# Nanobody substitutions against a YdhG-like domain-containing protein

The nanobody covered a surface of its target, a YdhG-like domain-containing protein, made up of an alanine-rich helix, a neighbouring loop and the adjoining strands.

Target sequence: MAQPTVEEFLADLQHPRADDVRRIRAAIMAGNAELTEHVKWKAPSFCSRGVDRVTFRLFPTDHLQLVFHRGVTPQDTEGFEFGDDAGLLRWVAPDRAVLTLGDPAEVAAQQQAIVALVNRWVAV

Starting nanobody: QLQLVESGGGLVQAGGSLRLSCTASGSVNSMGWFRQGPGKEREFVAYIIVGSGSTYYADSVKGRFTISRDNAKNTLYLQMNSLKSEDTAVYYCAAQNARLYSGRFVWGKGTRVTVSS

A model of the two together, with the target as the first chain:
Amino acid sequence: MAQPTVEEFLADLQHPRADDVRRIRAAIMAGNAELTEHVKWKAPSFCSRGVDRVTFRLFPTDHLQLVFHRGVTPQDTEGFEFGDDAGLLRWVAPDRAVLTLGDPAEVAAQQQAIVALVNRWVAV
Amino acid sequence: QLQLVESGGGLVQAGGSLRLSCTASGSVNSMGWFRQGPGKEREFVAYIIVGSGSTYYADSVKGRFTISRDNAKNTLYLQMNSLKSEDTAVYYCAAQNARLYSGRFVWGKGTRVTVSS
């Protein structure tokens, strides 16, 4: 069964934070011409060089998150380091982290910092 | 519990300058300024990341306002130059608590800035 495009998915999205999902997706895609996007696990996912690197977590609907990861294939984490000088990431594994998006005021303030963080992340 | 105390608001003539301060009582990852003008919604003004020092501005203030921070004093500043009547607002300090990953800001009580023509 074919997955919708990210645009089709977002057009029909029923989520309390749908406006912020659309806003953050637009900012991420505008901030890096090398990213591609597709729907994975019923969420927008941003790919670099064919690997999913940043994926929305839309469920449960009482909060909104971005998952920073290195794809589904196990990677050697020895010596892997990434500086999150913004303090936005909660690390759940050496190479996997979660960013929780706050309410619209926080998203507005952090949008550019999130895009910069995504760009640094996908380069490693 | 994290508290934010703003100061430096006041009455200033258009074209003038004013410097706002905000002192945080505990560890923060980021800080910012928001403002709410008469009859308007609260809007983003400027944001700084504590660790890197990276700064971000709303288009309406870019080139006129400068956000900065004294890490030793845990104090945020907003230097406001070339003030316009449209800058009249209550200015709120906001900060993200270093220990919370909810994405939510803690807010100060605000300091009033009035720009007269």

All structures and binding outcomes described here came from a model, and none was measured. Residues are numbered sequentially along each chain, not by an antibody scheme, and all substitutions were in the binder.

Initially, binder F34, F44, Y47, Y56, F105 and W107 lay against the target helix, A105 to A113. Binder I49 and S52 met the target loop at A86 and D85, while binder Y101 rested on target L89 and R90.

## Step 1: I to A at position 49

Changing I to A at position 49 had a negative predicted effect, so the starting design was retained. Both residues touched target A86, but the smaller alanine probably buried less nonpolar surface there.

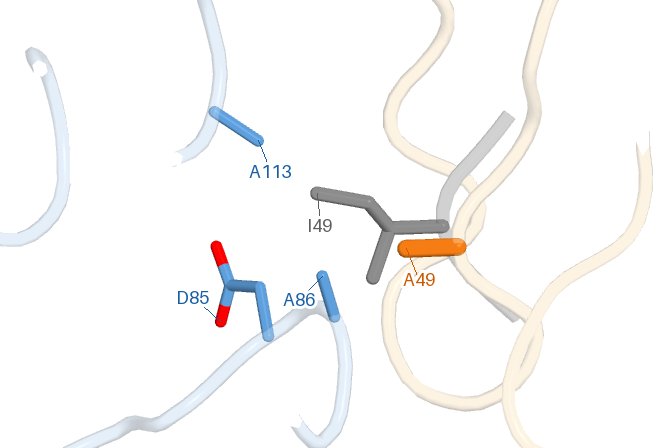
I to A at position 49, with the old side chain gray, the new one orange, and target D85, A86 and A113 blue. Only one of the repeated predictions is pictured each time, with dashes for its possible hydrogen bonds; the description keeps to bonds found in a majority of the models.

## Step 2: Y to L at position 47 and Y to H at position 101

Together, Y to L at position 47 and Y to H at position 101 had a roughly neutral predicted effect, and neither was kept. Leucine only grazed target A109 and Q110, losing tyrosine's hydrogen bond to Q110. Histidine stayed against target L89 and R90 but hydrogen-bonded to the L89 backbone instead of T100. Gains elsewhere, including a salt bridge from binder R104 to target E106, may have offset the losses.

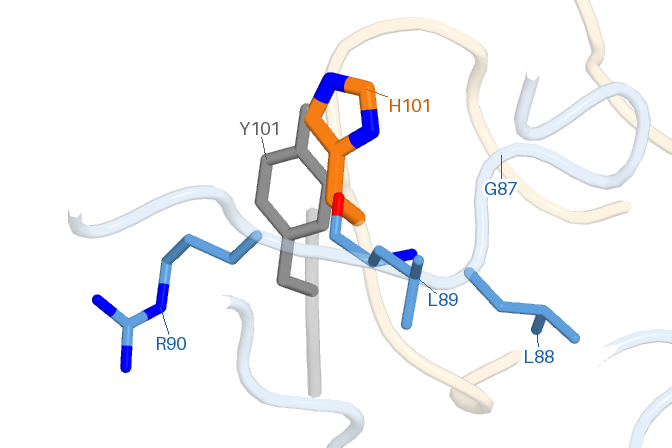
Y to H at position 101, beside target G87 to R90.

## Step 3: F to L at position 105

With F to L at position 105, the nanobody was more likely to bind, by the model, and became the best design so far. Leucine retained the packing and backbone hydrogen bond with target E106 but gave up A109. The backbone of binder G103 gained hydrogen bonds to target T100 and Q110, and binder Q96 switched from target Q110 to the G87 backbone. The smaller side chain may have let the binder loop settle closer.

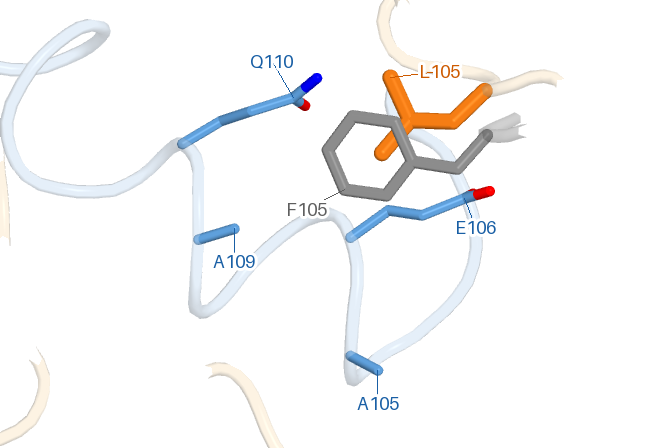
F to L at position 105, with target A105, E106, A109 and Q110.

## Step 4: Y to L at position 47 and L to R at position 105

The predicted effect of Y to L at position 47 with L to R at position 105 was strongly negative, and both were dropped. The original residues had engaged target E106, A109 and Q110, whereas the variant could not be placed reliably. This step alone could not apportion the loss.

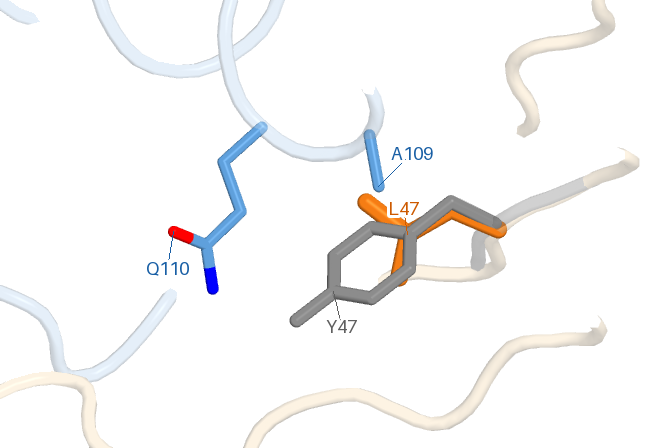
Y to L at position 47, overlaid on the earlier pose near target A109 and Q110.

## Step 5: N to L at position 29

Substituting N to L at position 29 made binding much less likely, by the model, so asparagine stayed. It had touched target A86 and G87, while leucine reached only G87. Binder W107 also lost its hold on target E106, and a new salt bridge there from binder R104 apparently did not compensate.

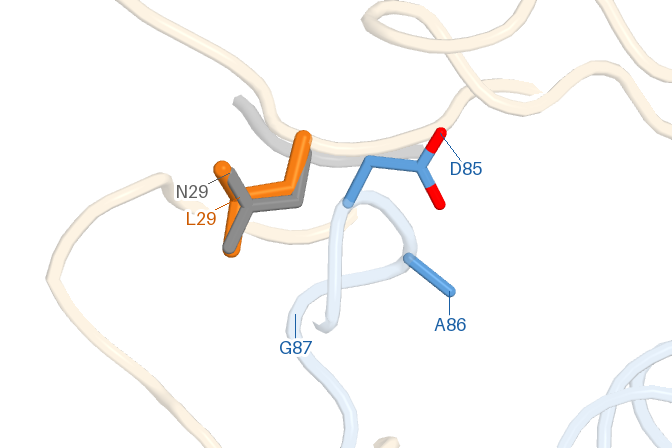
N to L at position 29, with target D85, A86 and G87.

## Step 6: I to V at position 49 and G to N at position 103

Combining I to V at position 49 with G to N at position 103 had a large negative predicted effect, and the pair was discarded. Isoleucine had contacted target D85 and A86, and glycine's backbone had bonded to target T100 and Q110. No dependable structure emerged to show what replaced these contacts.

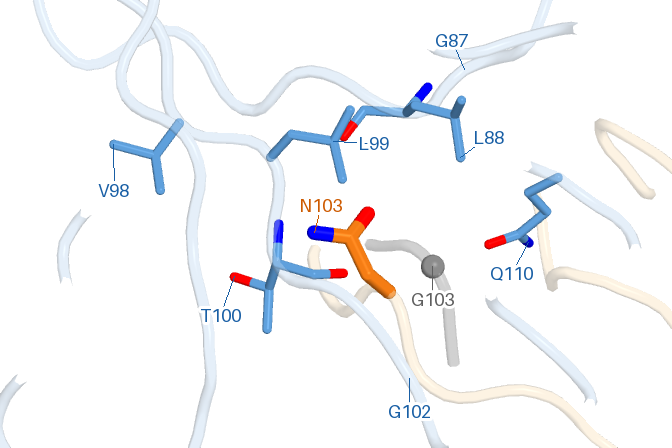
G to N at position 103, overlaid on the earlier pose near target L88, T100 and Q110.

## Step 7: Y to P at position 47 and S to F at position 102

A variant with Y to P at position 47 and S to F at position 102 was far less likely to bind, by the model, and was set aside. Its placement was uncertain. Proline removed the ring and hydroxyl facing target A109 and Q110, and phenylalanine may have crowded the site where serine had brushed target G87, L88 and T100. Either could have been responsible.

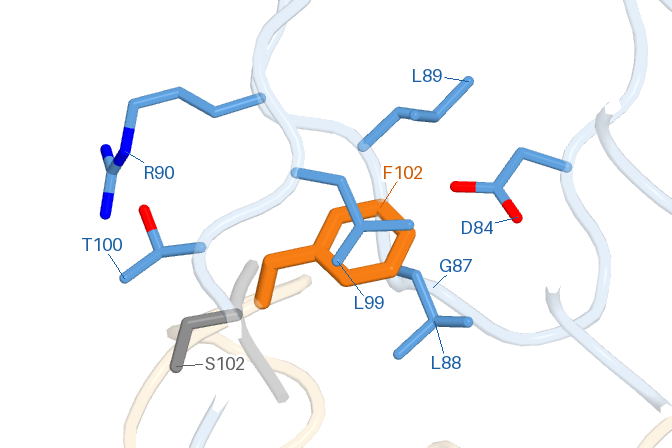
S to F at position 102, overlaid on the earlier pose near target G87, L88 and T100.

## Step 8: Q to R at position 96

For Q to R at position 96, the predicted effect was strongly negative, and glutamine remained. It had hydrogen-bonded to the backbone of target G87. Arginine gave no reliable complex, perhaps because its long, charged side chain did not fit there.

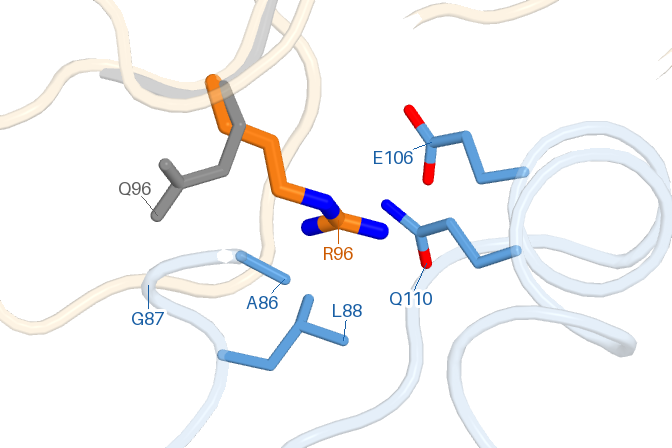
Q to R at position 96, overlaid on the earlier pose near target G87, E106 and Q110.

## Step 9: Q to N at position 96

Changing Q to N at position 96 had a positive predicted effect and was carried forward. The shorter amide preserved the bond to target G87. Binder S102 gained a backbone-to-backbone hydrogen bond with that glycine, and binder R104 came against target T100. Alongside the arginine result, this suggested that a short polar residue allowed a closer fit.

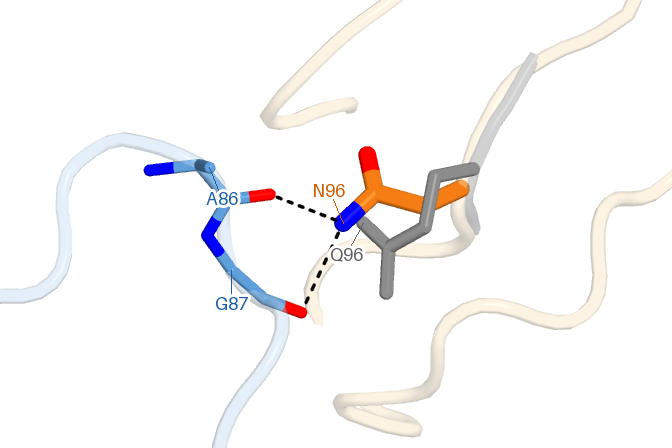
Q to N at position 96, with target A86 and G87.

## Step 10: S to D at position 52

After S to D at position 52, binding was about as likely as before, by the model, and serine was retained. Serine had made only marginal contact with target D85. Aspartate put a like charge nearby, seemingly at little cost at this edge of the interface.

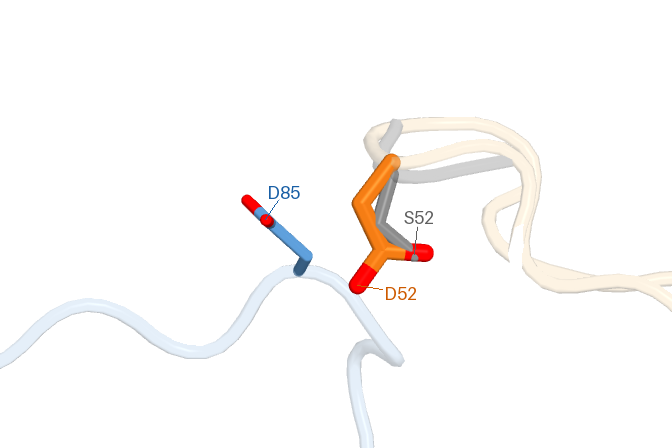
S to D at position 52, beside target D85.

## Step 11: L to Y at position 105

The substitution L to Y at position 105 had a large negative predicted effect and was not kept. Leucine had sat against target E106, but the tyrosine variant had no trustworthy placement. Since leucine had also outperformed phenylalanine, aromatic bulk probably fitted poorly here.

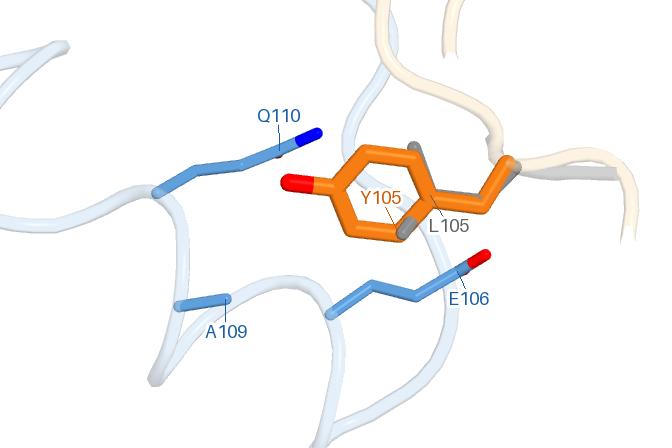
L to Y at position 105, with target E106, A109 and Q110.

## Step 12: R to I at position 104 and L to K at position 105

By the model, R to I at position 104 with L to K at position 105 made binding much less likely, leaving the best design so far unchanged. Position 104 shifted from target T100 to E106, while lysine lost leucine's hold on E106 and found no lasting partner. Binder Y101 also lost contact with target G87 and L89, and binder S102 lost its bond to G87.

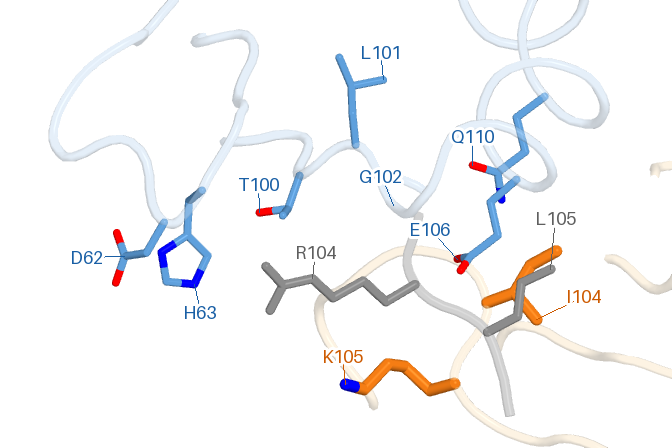
R to I at position 104 and L to K at position 105, with target T100, E106 and Q110.

## Step 13: G to N at position 103

On its own, G to N at position 103 had a strongly negative predicted effect, so glycine stayed. The variant could not be positioned with confidence. Glycine's backbone bonds to target T100 and Q110 probably left little room for a side chain. This substitution could have sufficed to explain step 6.

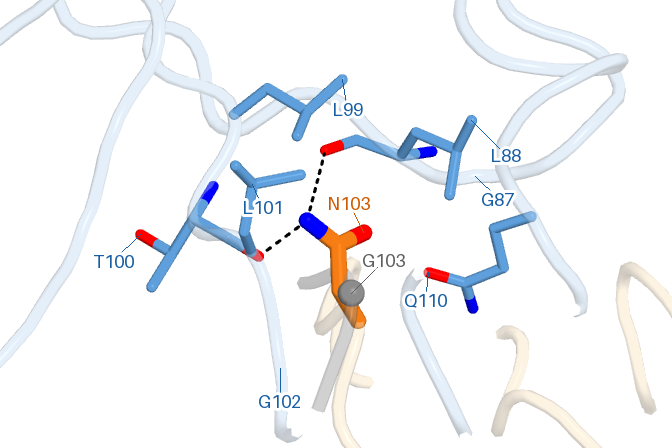
G to N at position 103, with target L88, T100 and Q110.

## Step 14: L to R at position 105

With L to R at position 105 alone, the nanobody was far less likely to bind, by the model, and leucine was kept. Leucine's contact with target E106 gave way to an uncertain complex, despite arginine's complementary charge. Compact nonpolar packing appeared to matter more than charge here, consistent with steps 4 and 12.

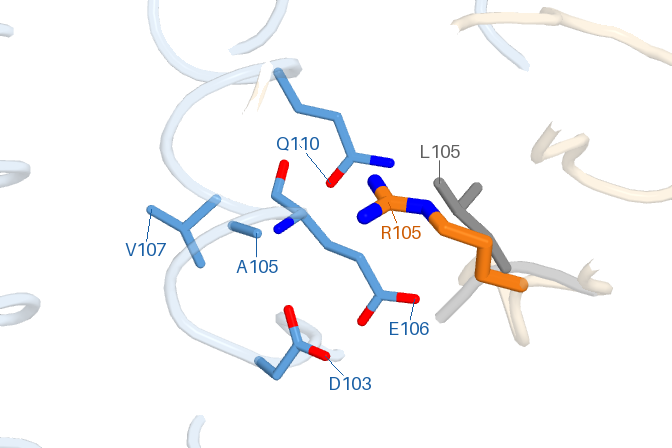
L to R at position 105, overlaid on the earlier pose near target D103, E106 and Q110.

## Step 15: G to R at position 51 and N to D at position 97

The predicted effect of G to R at position 51 with N to D at position 97 was positive, and both entered the best design so far. Glycine had lacked a stable contact, whereas arginine lay against target D85 and formed a salt bridge with it. Neither residue at position 97 engaged the target consistently. The salt bridge was a plausible explanation, but the substitutions were not tested separately.

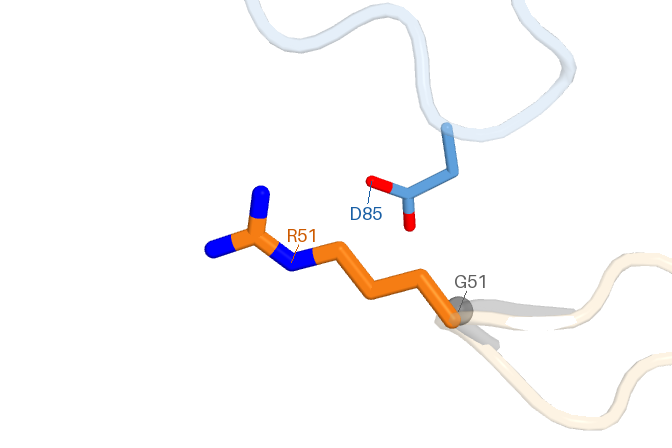
G to R at position 51, beside target D85.

## Step 16: S to A at position 102

Changing S to A at position 102 made binding much less likely, by the model, and was not adopted. Alanine touched target L88 and L89 in place of serine's backbone bond to G87. Binder Y101 lost contact with target G87 and L89, and binder G103 lost its bond to target T100. Serine's hydroxyl may have helped to shape the binder loop.

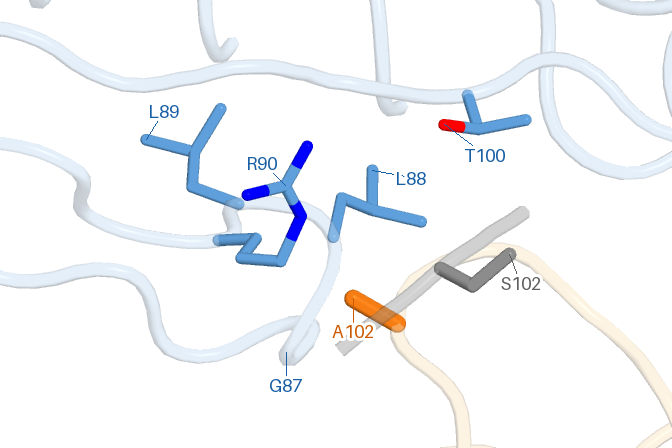
S to A at position 102, with target G87 to R90 and T100.

## The final design

The best design overall came from step 15 and was far more likely to bind, by the model, than the start. It carried G to R at position 51, Q to N at position 96, N to D at position 97 and F to L at position 105.

Final sequence: QLQLVESGGGLVQAGGSLRLSCTASGSVNSMGWFRQGPGKEREFVAYIIVRSGSTYYADSVKGRFTISRDNAKNTLYLQMNSLKSEDTAVYYCAANDARLYSGRLVWGKGTRVTVSS

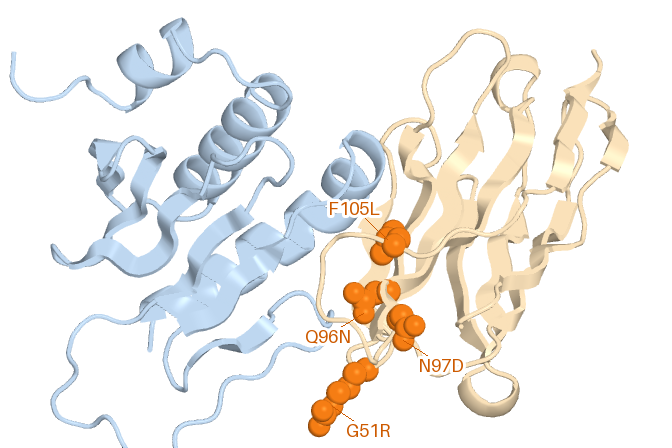
The final complex, with the target pale blue, the binder pale orange and the substituted side chains as orange spheres.

## What the predictions favored

The predictions favored a binder loop held close to the target backbone at G87 and T100, with a short amide at binder position 96, serine at 102 and glycine at 103. Against target E106, they preferred leucine at binder position 105 to aromatic or positively charged residues. Aromatic binder residues F34, F44, Y47, Y56 and W107 covered the helix, and Y101 covered target L89 and R90, although none was varied alone.

Along target D85 to G87, the model favored asparagine at binder position 29, isoleucine over alanine at 49, and arginine at 51, tested only with aspartate at 97. It disfavored leucine at 29, alanine at 102, an added side chain at 103 and arginine at 96 or 105. A nearby acidic target residue was not, by itself, a reason to add positive charge.